The target is a GIY-YIG nuclease family protein from Niabella.

Target sequence: MMHYVYILFSQVTQRYYVGESAFPENRLAEHNTAKYAAASTRVAGDWVIRKLIQCKSRADALKIERYIKSMKSRKFIEQLINDPVFFANFKIIVKQRFDIEISG

Starting minibinder sequence: ESEEEAIEKIIAYGEEMVKNPTISADEFQLMFMSMLEKAGLSDEGKKILKAILSFLKIVLKMKKEDDDDEVQ

The predicted pose of the binder on its target:
């Protein structure tokens, strides 16, 4: 079953959020509804998806999510979203490091 | 050691260097290319590592110049 790493952005808070789900659109709706929102996303209701990274499993998505978060860099997130060459090279390193294939 | 193990070691070293960078992007590139050439890799192995060098060099520049805002 396909699983996704998703990157959300809130214009109001100017923050990014990285998560994973088999159903990213349903998860987006939960983030925008205060009673279902995680603590880190409860501060905004205007989240939009900026990037979907398709993985083959939840285990793969969790590894990709952790790798992205470990960078602790807003510019890294923005490059993943906006630069196709950067994303292509990201795909190469995750394949080499984790034997994970991704697309997006 | 196998080519795969050599590639993994070079990648791991490069990742460590970019997490808390102490050298310039140009110094990083020279060091990485030296490790790549000394490893005696196939043309395909070199192609893989050059793509990873391009990626890690960009990450290093970001870490030296960037806000460290974490995404939740």
């Amino acid at each position: 079953m396909m699983h996704y790493v998703y990157i959300l952005f809130s214009q109001v808070t100017q923050r990014y959020y990285v998560g994973e789900s088999a159903f990213p659109e349903n998860r987006l709706a939960e983030h925008n509804t205060a009673k279902y929102a995680a603590a880190s996303t409860r501060v905004a209701g205007d989240w939009v998806i900026r990037k979907l990274i398709q993985c083959k499993s939840r285990a793969d998505a969790l590894k990709i999510e952790r790798y992205i978060k470990s960078m602790k860099s807003r510019k890294f997130i923005e490059q993943l979203i906006n630069d196709p060459v950067f994303f292509a090279n990201f795909k190469i390193i995750v394949k080499q490091r984790f034997d994970i294939e991704i697309s997006g | 050691e196998s080519e795969e193990e050599a590639i993994e070691k070079i990648i791991a070293y490069g990742e460590e260097m970019v997490k808390n960078p102490t050298i310039s992007a140009d110094e990083f590139q020279l060091m990485f290319m030296s490790m790549l050439e000394k490893a005696g890799l196939s043309d395909e192995g070199k192609k893989i590592l050059k793509a990873i060098l391009s990626f890690l060099k960009i990450v290093l520049k970001m870490k030296k110049e960037d806000d460290d805002d974490e995404v939740q």

All structures and binding changes described here are computed predictions, and none has been measured in the lab.

The first variant carries A51G and is predicted to bind more loosely than the starting sequence. Ala51, on binder helix 3, only grazes the target's Asn89 and Ile92, yet with glycine there the binder cannot be placed reliably on the target. Since so little contact is at stake, a likely cause is that flexible glycine destabilizes the helix. Ala51 stays.

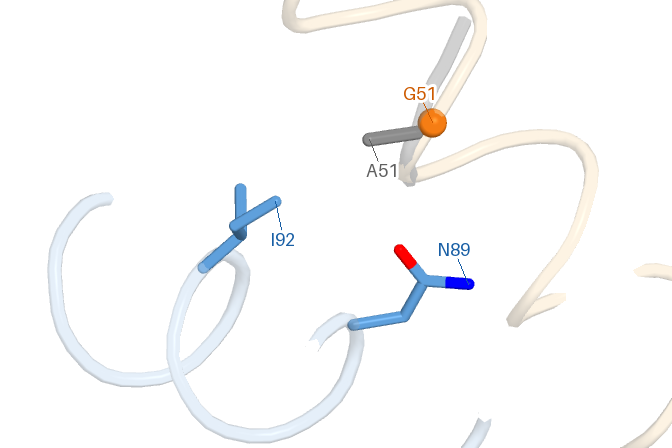
A51G is shown with the old side chain in gray, the new residue in orange and the target's Asn89 and Ile92 in blue. Throughout, dashed lines are the polar contacts of just the one model drawn; a bond that most other predictions lack is treated as absent in the text.

I58T seems to enhance predicted affinity greatly. On helix 3, both isoleucine and threonine rest against the target's Phe86, so the contacts do not explain the gain. A smaller, more polar side chain may be easier to accommodate between that ring and the target's nearby Gln79. This variant becomes the parent sequence, on which further mutations are made.

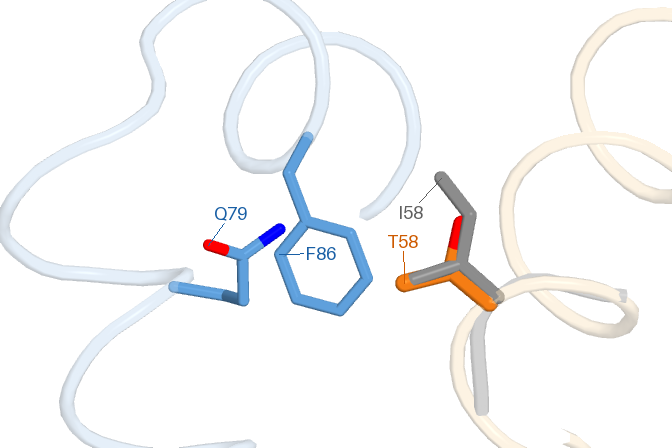
I58T is shown with the target's Gln79 and Phe86.

The modelled complex with M62Y is likely far looser than with the parent sequence. Met62, on helix 3, lies against the target's Lys75, Phe76, Gln79 and Phe86. Tyrosine keeps Lys75 and hydrogen bonds to Gln79 but leaves both phenylalanines. Elsewhere, binder Glu15 loses the target's Ile93, and binder Val59 loses Phe86, suggesting that the bulky ring disturbs the wider fit. The mutation is dropped.

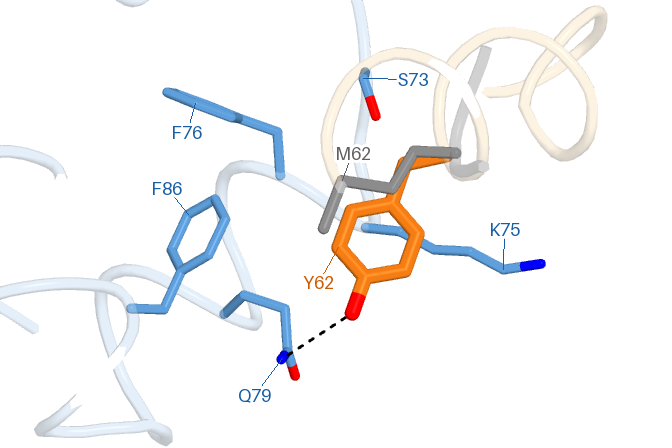
M62Y is shown among the target's Lys75, Phe76, Gln79 and Phe86.

E4Q and M62L are evaluated together, and the result is a tighter predicted binder than the parent sequence. On helix 1, Glu4 has no stable partner, whereas Gln4 hydrogen bonds to the target's Gln96. Leu62 keeps the target's Lys75 and Gln79 and gives up both phenylalanines, so reaching them from here appears dispensable. Binder Thr58 also gains Gln79, and binder Glu65 gains Lys75. Neither mutation can be credited alone, and both are carried forward.

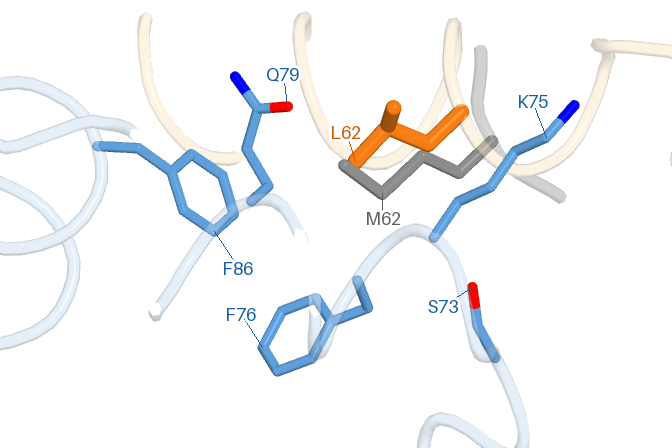
M62L is shown among the target's Lys75, Phe76, Gln79 and Phe86.

Combining S54N with V59W, both on helix 3, seems to diminish predicted affinity sharply. Binder position 54 brushes the target's Asn89 with either side chain. Val59 touches the target's Phe76 and Phe86, while tryptophan keeps Phe76 and trades Phe86 for Met71. The large indole may hold the helix away from the target, though this pair alone cannot assign the blame. Neither mutation is kept.

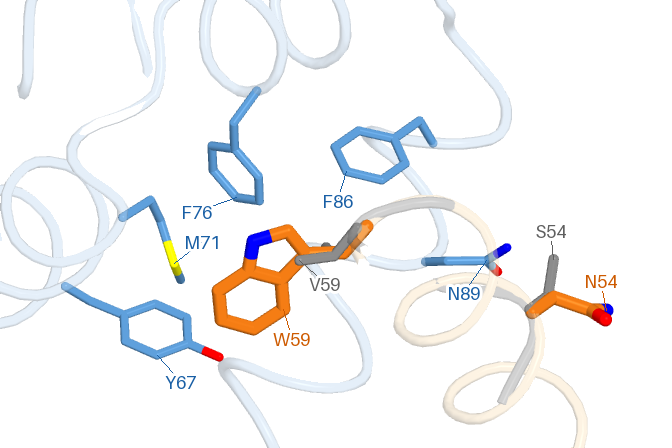
V59W and S54N are shown with the target's Met71, Phe76, Phe86 and Asn89.

With V59A, the modelled complex is likely tighter than with the parent sequence. Alanine retains the target's Phe76 and lets go of Phe86, but new contacts appear elsewhere. Binder Lys19 meets target Ser70, binder Lys63 hydrogen bonds to the backbone of target Lys72, and binder Asp66 meets target Arg74. A lone methyl group plausibly lets the binder settle closer around this target loop. V59A joins the parent sequence.

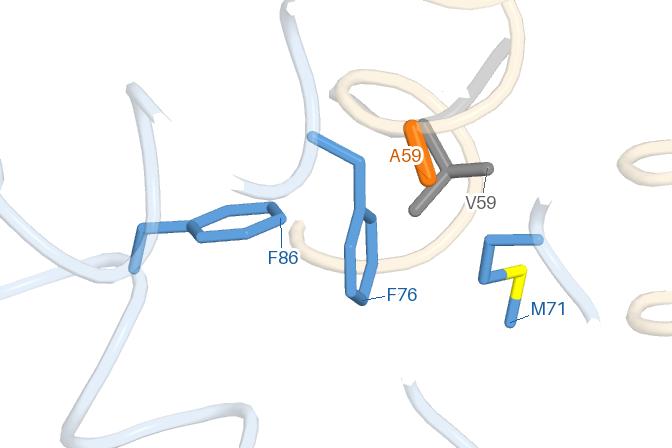
V59A is shown with the target's Met71, Phe76 and Phe86.

The variant pairing A12L with L56F is a looser predicted binder than the parent sequence. On helix 1, Leu12 reaches the target's Arg97, where alanine makes no lasting contact. On helix 3, Phe56 touches the target's Ile93 just as leucine does. Binder Val18 gains target Met71, but binder Ile52 loses target Ile92 and Gln96. The added bulk may lift that part of helix 3, although either mutation could be responsible. Both are discarded.

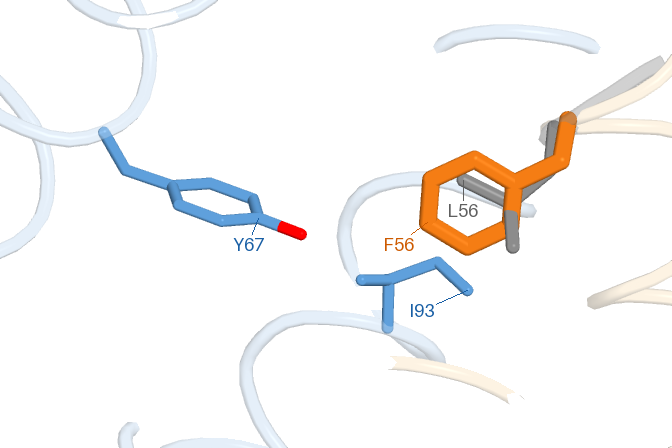
L56F is shown with the target's Tyr67 and Ile93.

V18T together with A59I appears to lower computed affinity. Val18, on helix 1, skims the target's Met71, and threonine has no consistent contact. Ile59 reaches the target's Phe86 as well as Phe76, but binder Glu15, Lys19 and Leu56 lose their packing against target Tyr67, Ser70 and Ile93, respectively. This fits the idea that a larger residue at 59 acts as a wedge, though V18T may contribute. The parent sequence is unchanged.

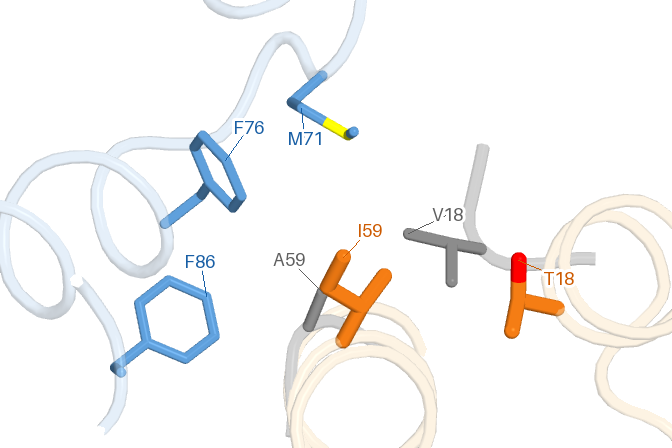
A59I and V18T are shown with the target's Met71, Phe76 and Phe86.

The complex with A39S is predicted to be about as tight as with the parent sequence. Position 39 is on binder helix 2, and neither alanine nor serine engages the target. A hydrogen bond appears between binder Lys19 and target Ser70, without evident benefit. The mutation is not kept.

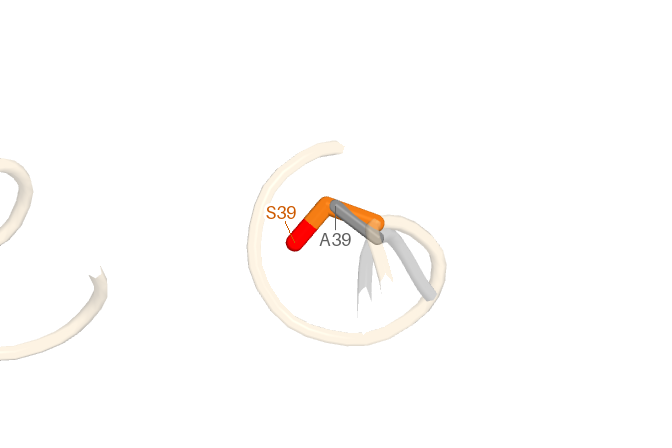
A39S is shown with no target residue close enough to be drawn.

E8L and S34D are evaluated together, and the variant is expected to bind about as tightly as the parent sequence. On helix 1, Glu8 makes glancing contact with the target's Gln96, whereas leucine leans on Arg97. Position 34, on binder helix 2, has no regular partner as either serine or aspartate. The new packing brings no net gain, and neither mutation is retained.

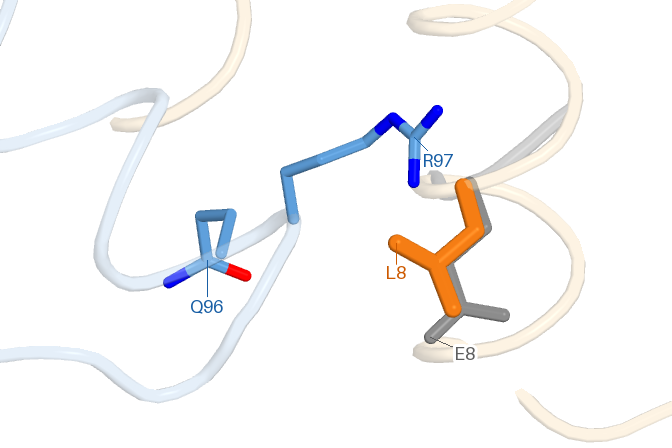
E8L is shown with the target's Gln96 and Arg97.

S54N alone seems to leave predicted affinity intact. Asparagine, like serine, is a small polar residue that only just reaches the target's Asn89. This points to tryptophan as the likely cause of the earlier loss with S54N and V59W, although the parent sequence has since changed at position 59. Ser54 stays.

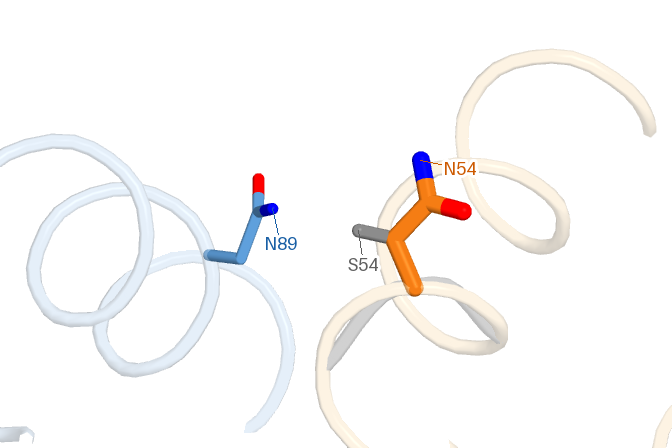
S54N is shown beside the target's Asn89.

With E8L alone, the modelled complex is likely no different in strength from that of the parent sequence. Leucine again exchanges a faint contact with the target's Gln96 for packing against Arg97. It is therefore unlikely that S34D masks a benefit in the paired variant, and extra hydrophobic surface here seems to add little. Glu8 stays.

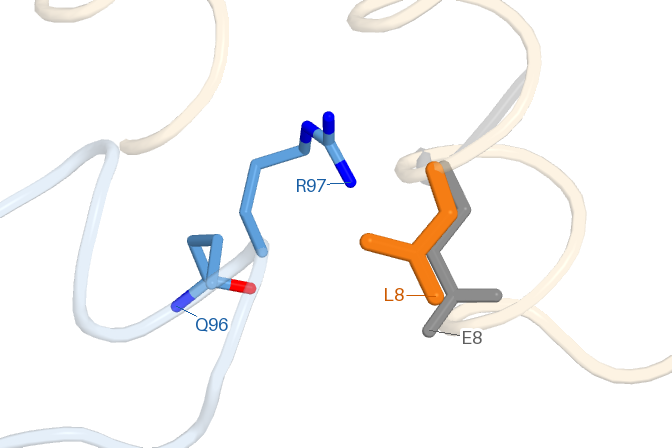
E8L is shown beside the target's Gln96 and Arg97.

The L30A variant is predicted to bind about as tightly as the parent sequence. Neither side chain at this helix 2 position holds a contact with the target, which probably explains why trimming it is tolerated. The mutation is not carried forward.

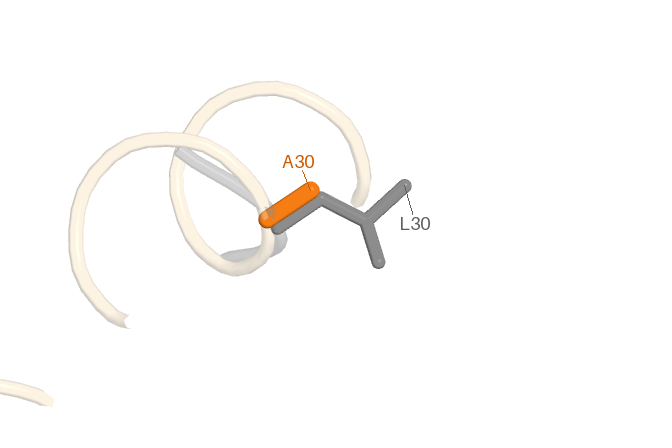
L30A is shown with no target residue near enough to appear.

I52V with D69E appears to preserve computed affinity. On helix 3, Ile52 spans the target's Ile92, Ile93 and Gln96, while the shorter valine reaches only Ile93. Farther along that helix, either acid at position 69 forms a salt bridge with the target's Lys75. Hydrophobic contact with Ile93 may be enough at binder position 52, so its lost contacts probably do not by themselves explain the A12L and L56F result. Neither mutation is adopted.

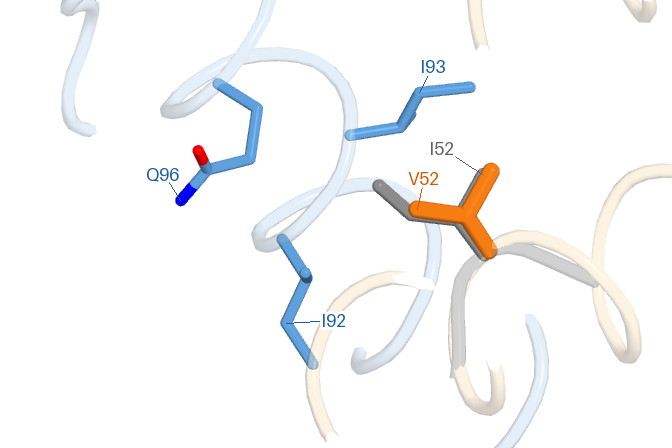
I52V is shown with the target's Ile92, Ile93 and Gln96.

The modelled complex with L56Y is likely looser than with the parent sequence. Tyrosine keeps leucine's contact with the target's Ile93 and adds a hydrogen bond to Tyr67, while binder Val18 gains target Met71. However, binder Ile11 loses target Ile93, and binder Ile52 loses target Ile92 and Gln96. The resemblance to the variant containing L56F suggests that an aromatic ring here pries the neighboring side chains off the target. Leu56 stays.

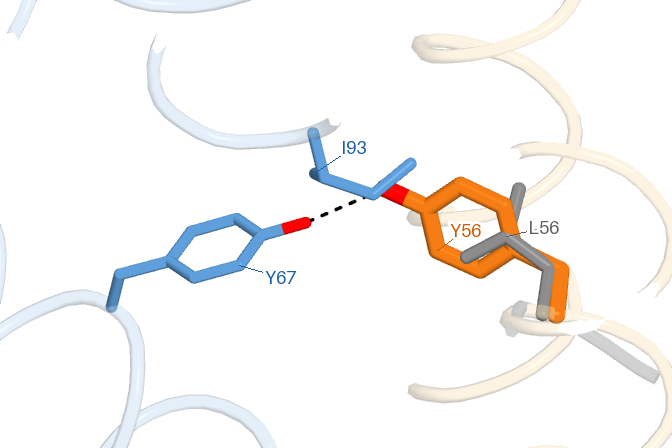
L56Y is shown with the target's Tyr67 and Ile93.

D69E is evaluated on its own, and predicted binding is about as tight as for the parent sequence. Aspartate and glutamate both form the salt bridge with the target's Lys75, whose flexible side chain presumably absorbs the difference in length. Asp69 is retained.

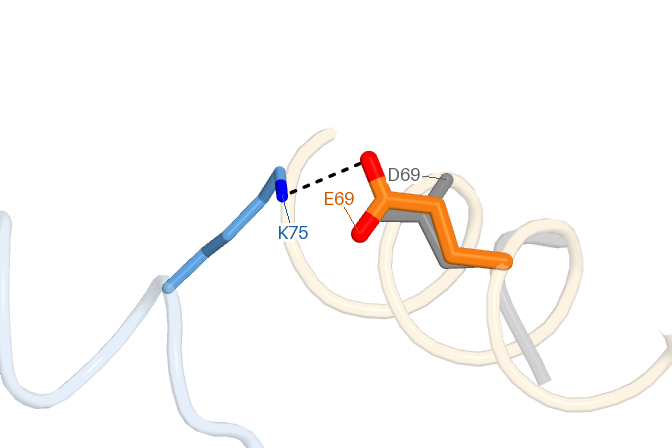
D69E is shown beside the target's Lys75.

T58Y seems to diminish predicted affinity. Tyrosine keeps threonine's contacts with the target's Gln79 and Phe86 and adds a hydrogen bond to Gln79. Binder Leu62 gains Phe86, but across the interface binder Ile11 loses target Gln96. As threonine fares better than both isoleucine and tyrosine, small size may matter more here than added contact. Thr58 stays.

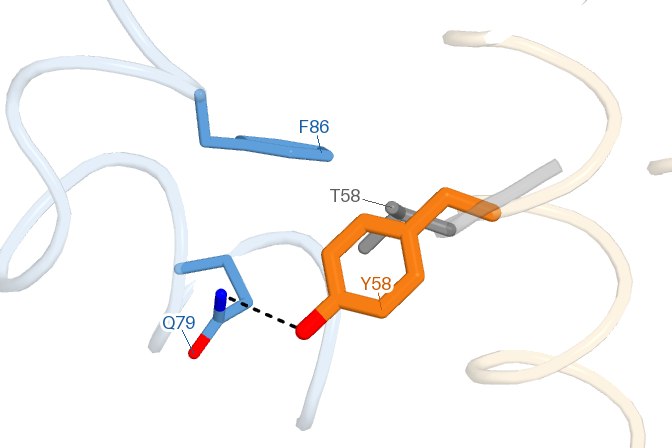
T58Y is shown with the target's Gln79 and Phe86.

With I11K, the complex is predicted to be far looser than with the parent sequence. Ile11, on helix 1, nestles among the target's Ile93, Gln96 and Arg97, and the lysine variant yields no trustworthy binding arrangement. The mutation probably both removes hydrophobic packing and puts a positive charge beside Arg97. It is rejected.

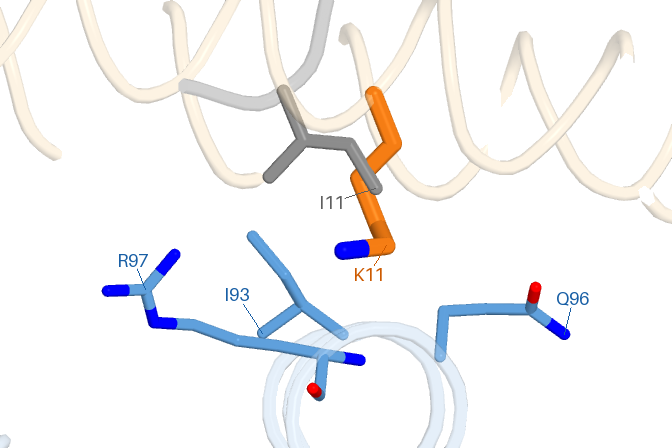
I11K is shown with the target's Ile93, Gln96 and Arg97.

The E65M variant is expected to bind about as tightly as the parent sequence. On helix 3, glutamate and methionine both lie along the target's Lys75, which suggests that this contact does not depend on a negative charge. Glu65 stays.

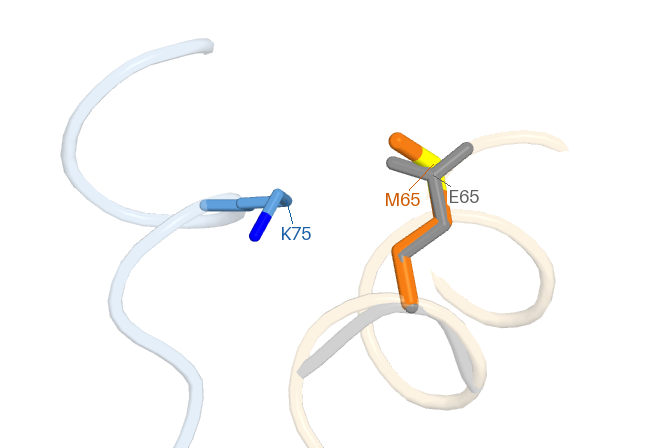
E65M is shown beside the target's Lys75.

The best design overall carries E4Q, I58T, V59A and M62L. It is predicted to bind far more tightly than the starting sequence, and its interface is modelled with confidence.

Final sequence: ESEQEAIEKIIAYGEEMVKNPTISADEFQLMFMSMLEKAGLSDEGKKILKAILSFLKTALKLKKEDDDDEVQ

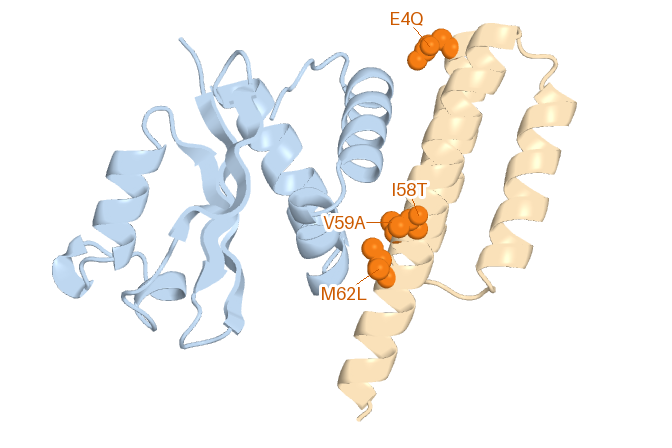
The whole final complex is shown with the target in pale blue, the binder in pale orange and the side chains that differ from the start as orange spheres.

The predictions favor a binder whose helices 1 and 3 present a hydrophobic face to the target's Ile93, Phe76 and Phe86. Binder Ile11, Ile52, Phe55 and Leu56 all converge on Ile93. Positions 11 and 56 are best left aliphatic, and 52 tolerates valine. Phe55 also touches the target's Phe76, Phe86, Asn89 and Phe90, so it looks central, though no variant tests it. Farther along helix 3, modest side chains are favored: threonine at 58 against the target's Gln79 and Phe86, alanine at 59 against Phe76, and leucine at 62 against Lys75 and Gln79, the last supported only together with E4Q.

Polar contacts surround this face in the model. Binder Gln4 hydrogen bonds to target Gln96, binder Glu15 pairs with target Tyr67 and Arg97, and binder Lys63, Asp66 and Asp69 hold the target stretch from Lys72 to Lys75. Either acid serves at 69, while Glu15, Lys63 and Asp66 are untested. The substitutions tried at binder positions 8, 54 and 65 and on helix 2 make little difference.

The predictions disfavor glycine at 51, lysine at 11, tyrosine at 56, 58 or 62 and, on the evidence of paired mutations, phenylalanine at 56 and large residues at 59. Each of those tyrosines gains a hydrogen bond yet lowers predicted affinity, so this target appears to prefer compact side chains that preserve the fit of the whole interface.